# Antibody design against an Alistipes DUF1735 domain-containing protein

The target is a DUF1735 domain-containing protein from Alistipes.

Target sequence: MRTIVTFFSVLLLACGAASCQKADSERPWGSAVIYMPQAGYTPYAVPNGGTAQQSNKNYRIDTQAGKVHIFLGIYRAGLAELQAYTVSVSVGSTPLDGTVLLPGRAYTLPSSVSCPDGKRDATFFLTVDIAYLKANADKDFSLPVTISDPTRYALNDKLTTTQVRIDTSELLSKEGL

Starting Fv, with heavy (HC) and light (LC) chains each numbered sequentially: VH: QVQLVQSGAEVKKPGSSVKVSCKASGGTFSKHLVSWVRQAPGQGLEWMGWIIPKYGLANYAQKFQGRVIITADESSNTAYMELNSLKSEDTAVYYCAKNPRPILDQPGGFHDIILAIWGQGTMVTVSS VL: DIVLTQTPLSLPVSLGDQASISCRSSQSVVDFNGDNLLHWYLQKPGQSPKLLIYKASNRASGVPDRFSGSGSGTDFTLKISRVEAEDLGVYFCSQDTSSGDLTFGAGTKLELK

Folding the sequences together gives this model.
Amino acid sequence: MRTIVTFFSVLLLACGAASCQKADSERPWGSAVIYMPQAGYTPYAVPNGGTAQQSNKNYRIDTQAGKVHIFLGIYRAGLAELQAYTVSVSVGSTPLDGTVLLPGRAYTLPSSVSCPDGKRDATFFLTVDIAYLKANADKDFSLPVTISDPTRYALNDKLTTTQVRIDTSELLSKEGL
Amino acid sequence: QVQLVQSGAEVKKPGSSVKVSCKASGGTFSKHLVSWVRQAPGQGLEWMGWIIPKYGLANYAQKFQGRVIITADESSNTAYMELNSLKSEDTAVYYCAKNPRPILDQPGGFHDIILAIWGQGTMVTVSS
Amino acid sequence: DIVLTQTPLSLPVSLGDQASISCRSSQSVVDFNGDNLLHWYLQKPGQSPKLLIYKASNRASGVPDRFSGSGSGTDFTLKISRVEAEDLGVYFCSQDTSSGDLTFGAGTKLELK
């Protein structure tokens, strides 16, 4: 109707019959949902418990460019065909307690991320200036990173925001900066 | 140490369904990735899907689209796999398996599927 | 889906022999961090599979050091330096990249000559 009424040739106005997709085509369980794998951390810490040589770091130091690349991602779970999708990326304005919001001049972040056909996931980066961190070593920073507006599939509402925390002096010390 | 204990063997007729349980003891499933894997007699291993109970996230192999349902009950620390519209070729041992650590203790990226801990298996026989 | 091709499918050995099992992937299994998302399992007769090696070269807890894994990208090898009776069974490789379904190789049966 929306999923049931065969005569709704102009469904777009009334897709409020719940919101306007293949309704119960076996969708309720195993539905294709997009989330950030890092969003489950409280917080997503930089640095984290790995050593400089461990592949499990949340970040990579790029000394040639003078940047810290903080790994973020999108992942699509569920049954649907693996078709390409794109999400919008935005930041929040509320820092974690005991931190300062990472200012826009200190980092780059893409405004969208795409995952190609046949893939479930894509990686993107919050890239932060090391020089900025050195000049502000007395502060810790945080930044909420949110995905929204998928071109395909739905979001898992519990896992759409990653709270990035940068423990600045700890990072600089651990990485010999 | 975590152990996974599965429900007992079942004999089913074609067209019916089966629901296999997998209970964790000595630990929790809540933030873990739990997988289901089957093995037909004399054959190799076939991944069916996974669940992360805390977030209600499930992922399924394309082969089982529309026939498999993976669920969990956090209060009983139990995961379930239901396979519908059974055929004789669904005769197999069904295993649950889980990652060694919670997915959220694995910094630096996406969750890995490392089947460190396995249940004992549940034989499901589909015959008329 | 990524296809894993194991060779040989059957490997007859005498106890004390060195054994070498290959797993070739149709696509790279390297993730963005540089990790090879390829793992090895042993299934003894009548038992559940057991994890031996994760991420190409890391031994799981309790696995003897006679087992070693190597390789990167698409070509991977499991070696057993001195085969013991408890090593007999079927060895499976698996990959878990995010590009599709998790897949297993067809298995290599390590058996006595």

Every structure and binding outcome described here comes from computation rather than experiment.

## CDR-H3 and its neighbouring loops

When HC F110V is introduced into the starting design, the initial template, predicted binding is weakened. The phenylalanine in CDR-H3 rests against target P37, whereas the valine variant has no reliably modelled complex. A short, branched side chain may fit poorly here, and the template is kept.

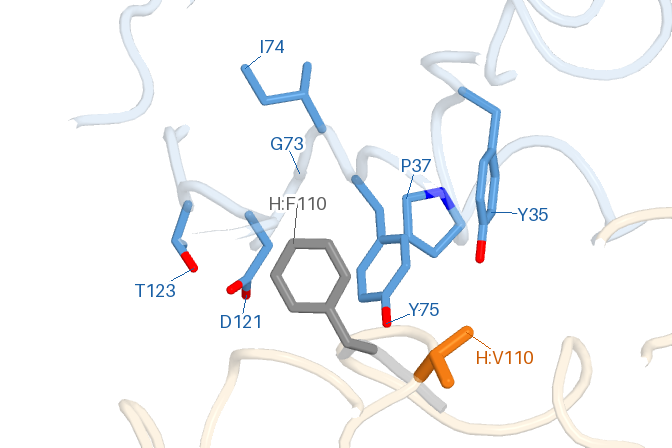
HC F110V is shown near target Y35, P37 and Y75, with the old side chain gray, the new one orange and target residues blue. These views use one predicted model apiece and draw its polar contacts as dashes; the text counts only contacts that most of the models share.

With HC A58H/LC D35V in the binder, predicted affinity falls sharply. In the template, HC A58 pairs backbone to backbone with target G78, and LC D35 hydrogen-bonds to target S55. Valine cannot make that side-chain bond, and histidine may crowd the backbone pairing, but the variant's placement is too uncertain to assign blame.

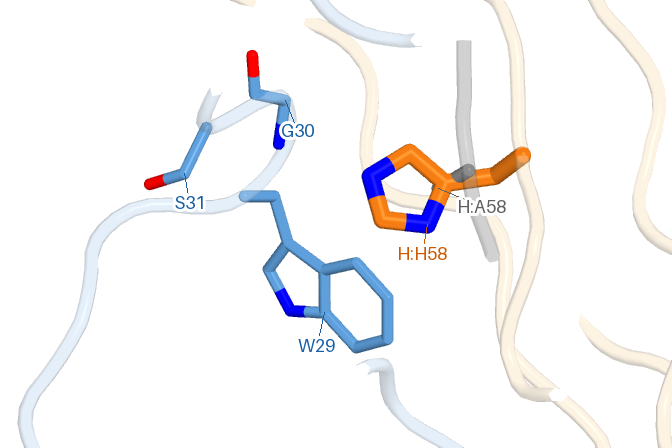
HC A58H is shown with target W29, G30 and S31.

The computed affinity of the HC F110Y/LC F32V/LC N33L/LC D101N variant decreases. The substitutions alter the ring against target P37, remove another from target F71 and T123, and take away the amide that bonds to the target S55 backbone. LC D101 only grazes target R120. No dependable binding geometry emerges, and the template stays.

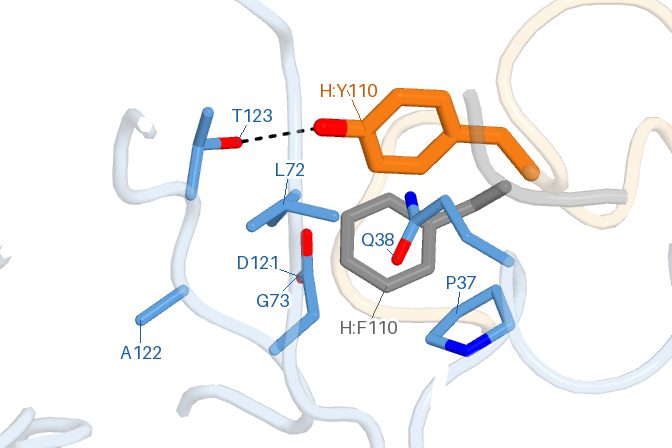
HC F110Y is shown with target P37, Q38, D121 and T123.

Introducing LC N33Y/LC D101Q weakens predicted binding. The tyrosine trades a hydrogen bond to the target S55 backbone for packing against target N56 and F71, while LC 101 remains marginal to target R120. The antibody shifts, and HC G108 loses its backbone bonds to target N56 and N58. The added packing apparently fails to compensate.

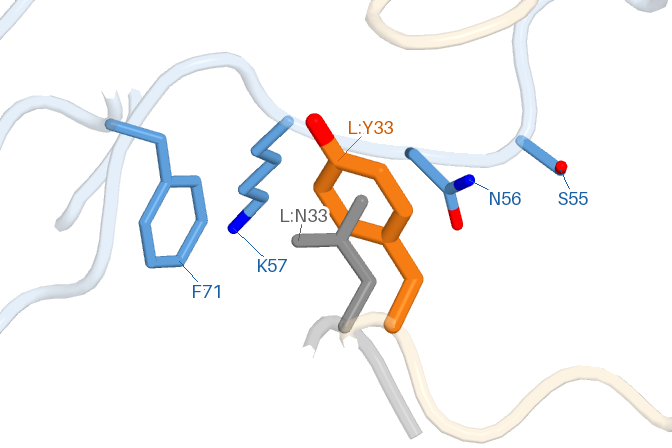
LC N33Y is shown with target S55, N56 and F71.

With HC D105Q in the binder, predicted affinity rises. Both side chains merely brush target Y41, so direct contact does not explain the gain. Elsewhere, HC P107 settles against target N56 and the LC S99 backbone bonds to target Y75, although HC G108 loses its bonds to target N56 and N58. Removing the charge may let the loop sit differently. This variant becomes the template.

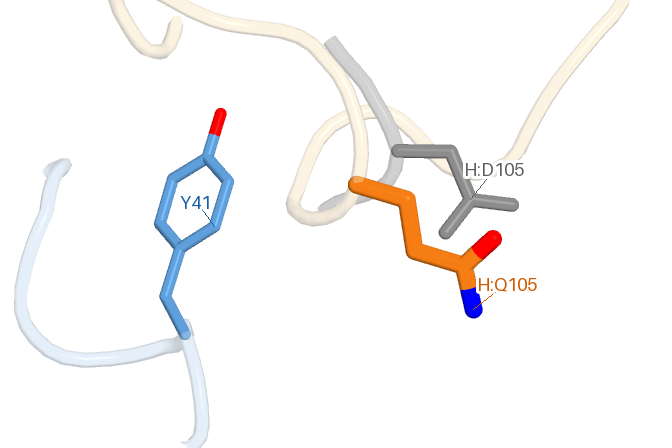
HC D105Q is shown beside target Y41.

The modelled affinity of the HC F110Q/LC F32L variant increases. HC 110 gives up packing on target Y35 and P37 and only skims target D121, while LC 32 keeps target T123 but loses F71. LC S98 gains a hydrogen bond to target D121. Reduced packing hardly accounts for an improvement, but the result shows that HC 110 need not be aromatic. Both substitutions are carried forward.

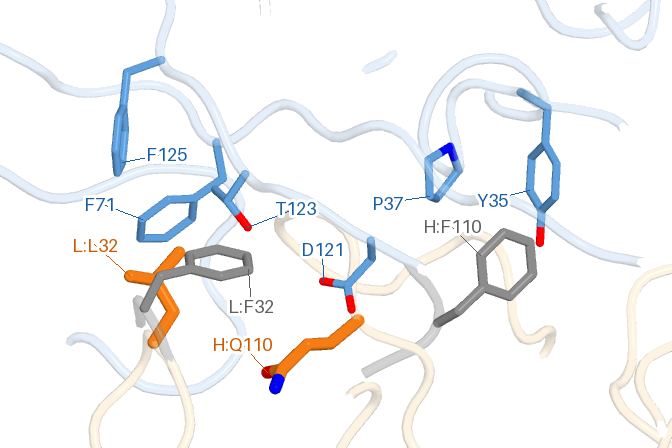
HC F110Q/LC F32L is shown with target Y35, P37, F71, D121 and T123.

## CDR-H2 and the centre of the interface

When HC L57I is introduced into the template, predicted binding is essentially unchanged. Isoleucine preserves the packing against target Y35 and also reaches target N156. The site appears to accept either of these similarly sized aliphatic residues, and the template retains leucine.

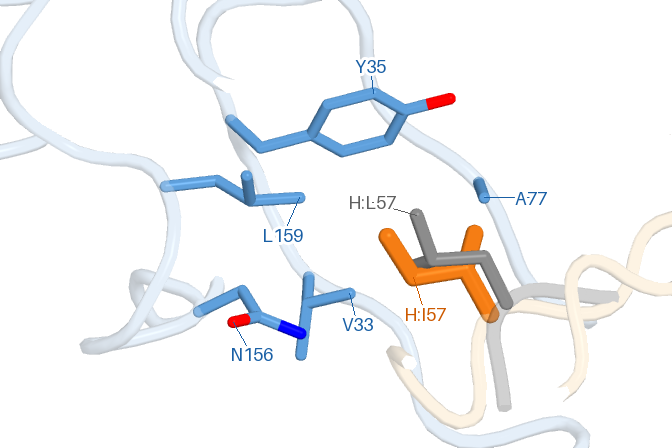
HC L57I is shown with target V33, Y35, N156 and L159.

With HC G109I in the binder, predicted affinity falls steeply. The glycine lies lightly against target P37, Q38, the L72–Y75 strand and the D121–T123 strand, whereas isoleucine packs only on target T123. Glycine probably lets CDR-H3 approach this surface more closely than a branched side chain allows, and it is retained.

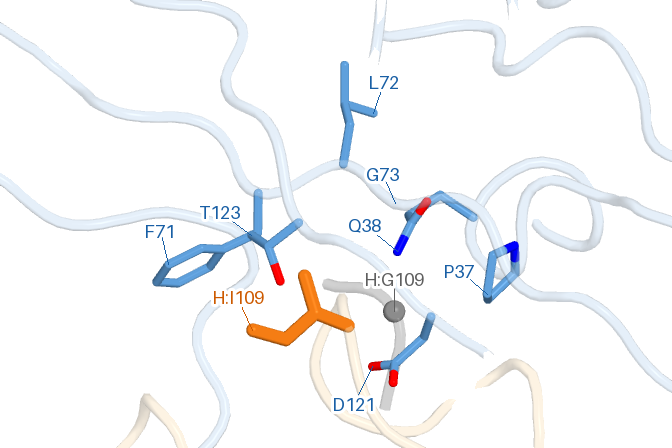
HC G109I is shown with target P37, Q38, G73, D121 and T123.

The computed affinity of the HC L57Y variant decreases greatly. Leucine sits against target Y35, but with tyrosine the complex cannot be modelled convincingly. Since isoleucine is tolerated, the larger, rigid ring is probably too much for this site. The template is unchanged.

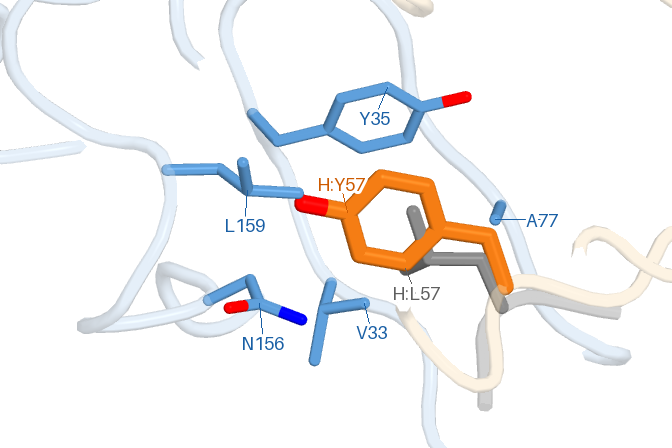
HC L57Y, laid onto the earlier design's pose, is shown with target V33, Y35, N156 and L159.

Introducing HC N59D/LC L32F improves predicted binding. Asparagine already hydrogen-bonds to target Y75 and R120. Aspartate keeps the bond to Y75, forms salt bridges with target R76 and R120, packs on target A77 and bonds to the target G78 backbone. The restored LC phenylalanine regains target F71. A carboxylate suits the arginines and a ring suits the aromatic surface, though their contributions cannot be separated. Both enter the template.

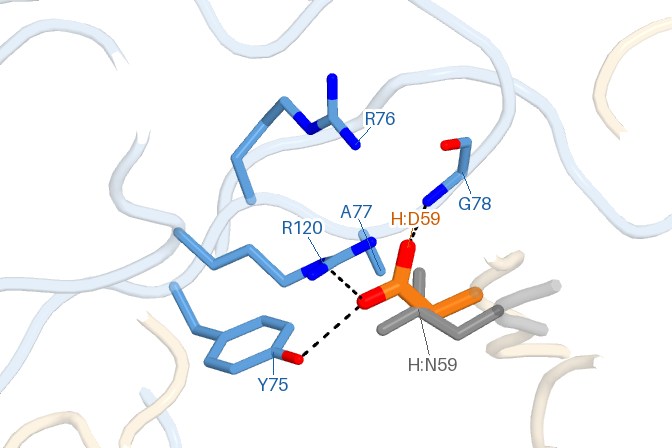
HC N59D is shown with target Y75, R76, A77, G78 and R120.

## The target's Q38–Y41 region and the surrounding rim

With HC L57I/HC R101N/HC L104Y/LC S98G in the binder, predicted affinity rises. HC Y104 packs against target Y41, where leucine touched target P37 and G40 and made a backbone bond to Y41. LC G98 keeps the backbone pairing with target R120 but loses serine's bond to target D121. HC I57 stays on target Y35, and HC 101 has no persistent contact before or after. The aromatic pairing and the removal of a positive charge are plausible contributors, but neither is isolated. The whole set is carried forward.

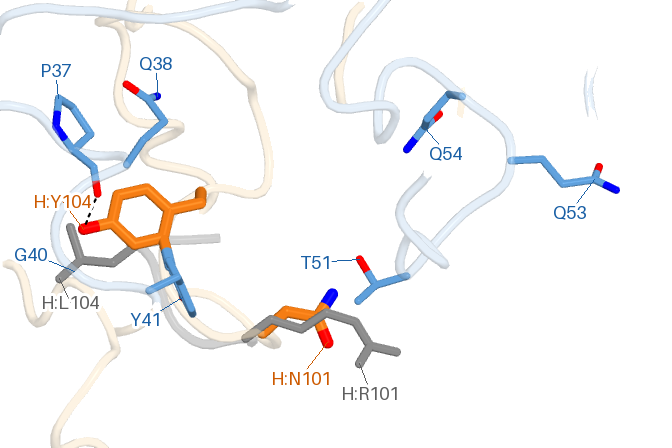
HC R101N/HC L104Y is shown with target P37, G40, Y41 and Q54.

The modelled affinity of the HC G108Y variant decreases. The glycine backbone hydrogen-bonds to target Q38, while tyrosine only grazes target N56. The antibody moves, losing the bonds from HC G109 to target T123 and from LC N33 to target R60. This part of the loop seems to depend on glycine's small size or flexibility, and the template keeps it.

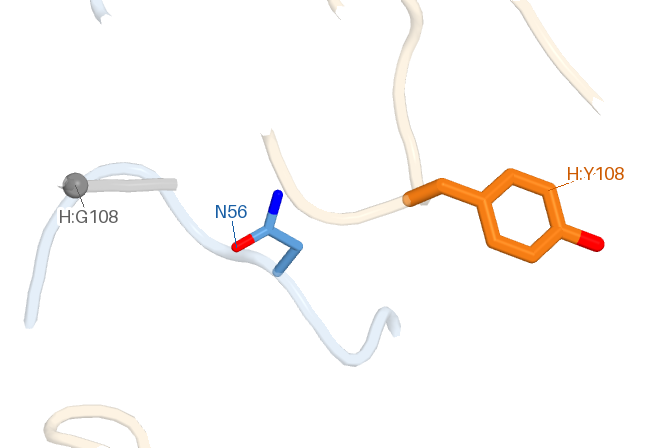
HC G108Y is shown near target N56, with the old binder laid onto the new pose.

When HC G56L/HC Y104Q/LC Y54R/LC G98E is introduced, predicted binding is weakened. HC 56 exchanges a backbone pairing with target S25 for packing on target W29, and HC 104 replaces its packing on target Y41 with a backbone bond. LC R54 scarcely reaches target Q54. LC E98 gains a salt bridge with target K119 but loses the backbone pairing with target R120. As the antibody shifts, HC D59 also loses its salt bridge to target R76. These losses appear to outweigh the gains, and the template stands.

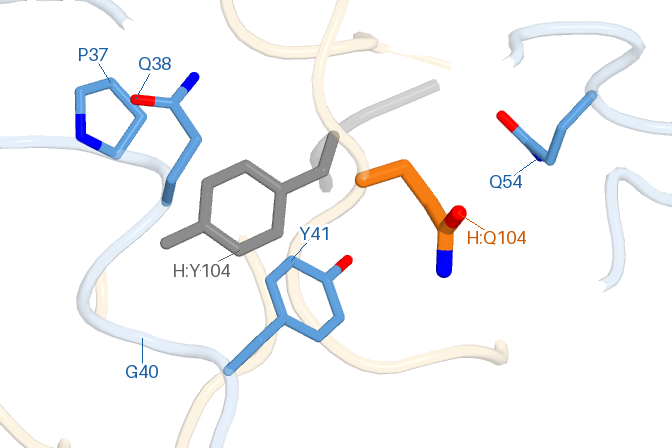
HC Y104Q is shown with target P37, Q38, G40 and Y41.

With HC Q106F in the binder, predicted affinity rises. Glutamine has no lasting target contact, whereas the phenylalanine bonds to target Q38 through its backbone. CDR-H2 also gains packing, with HC I52 against target Y35, HC Y55 against target K158 and HC I57 against target V33. The benefit is probably indirect, arising from how the loops sit. This variant becomes the template.

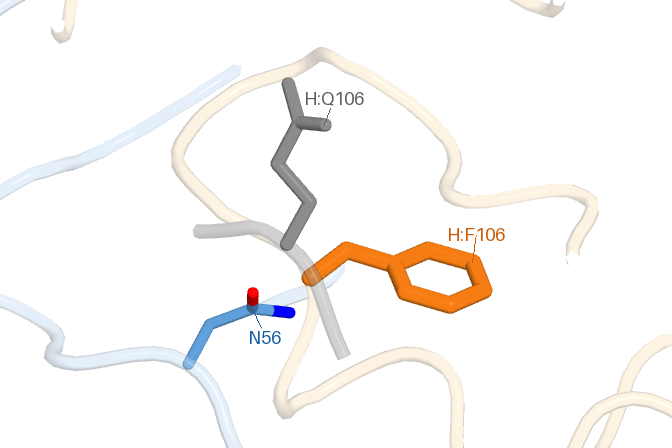
HC Q106F is shown near target N56.

The computed affinity of the HC Y55A/HC D59S/LC K55H/LC S99D variant decreases markedly, and no reliable complex is obtained. It removes the ring lying on target K158 and L159, the carboxylate bridging target R76 and R120, and the lysine bonded to target N56. It also adds a charge where serine brushed target G118 and K119. Losing several anchors together is a likely cause, and the template is kept.

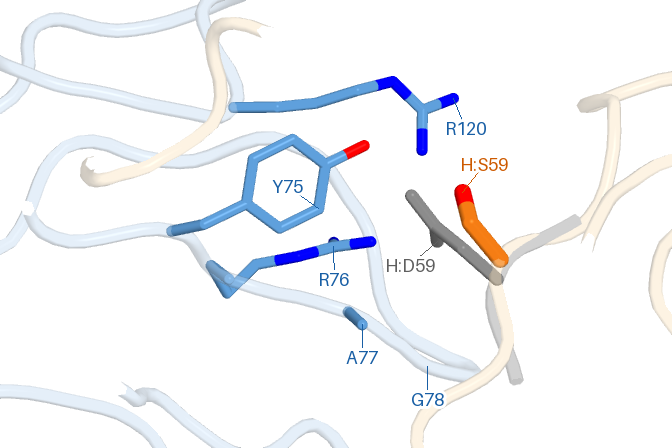
HC D59S, laid onto the earlier design's pose, is shown with target Y75, R76 and R120.

## The interface as a whole

The best design is the template that gained HC Q106F. It carries HC L57I/N59D/R101N/L104Y/D105Q/Q106F/F110Q and LC S98G, with LC F32 restored. Its interface is confidently modelled, and its predicted binding is far better than that of the starting design.

Final sequence: VH: QVQLVQSGAEVKKPGSSVKVSCKASGGTFSKHLVSWVRQAPGQGLEWMGWIIPKYGIADYAQKFQGRVIITADESSNTAYMELNSLKSEDTAVYYCAKNPNPIYQFPGGQHDIILAIWGQGTMVTVSS VL: DIVLTQTPLSLPVSLGDQASISCRSSQSVVDFNGDNLLHWYLQKPGQSPKLLIYKASNRASGVPDRFSGSGSGTDFTLKISRVEAEDLGVYFCSQDTGSGDLTFGAGTKLELK

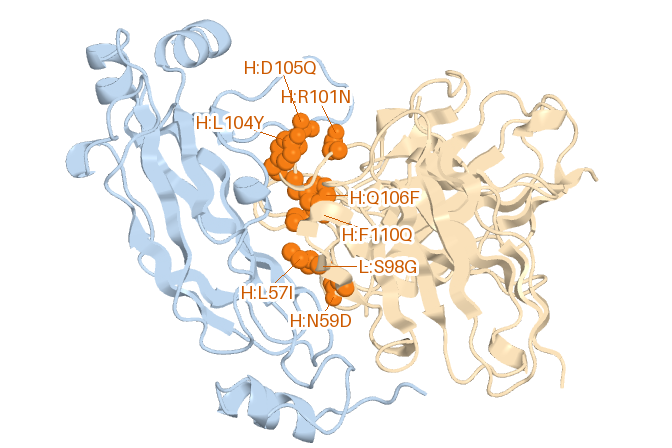
The final complex is shown with the target pale blue, the binder pale orange and side chains that differ from the start as orange spheres.

The predictions favor a binder that combines charge pairing with aromatic packing. Target R76 and R120 are well met by aspartate at HC 59, with LC D101 also pairing with R120. HC W50 and HC H111 cover target Y75, LC F32 lies on target F71, T123 and F125, HC Y104 meets target Y41, and HC Y55 rests on target K158 and L159. Beside target Y35, HC 57 suits leucine or isoleucine. Polar side chains at LC N33 and LC K55 bond to target R60 and N56. Several of these preferences rest on modelled contacts and combined substitutions rather than isolated tests.

The predictions also favor close backbone approach, with glycines at HC 108 and HC 109 bonding to target Q38 and T123, and with HC A58 and LC G98 pairing with target G78 and R120. Glutamine is preferred to aspartate at HC 105, and phenylalanine to glutamine at HC 106. At HC 110, glutamine is compatible with improved predicted binding, while valine is disfavored. The clearest things to avoid are bulk at the CDR-H3 glycines, tyrosine at HC 57, and new side-chain contacts that come at the cost of established backbone bonds and salt bridges.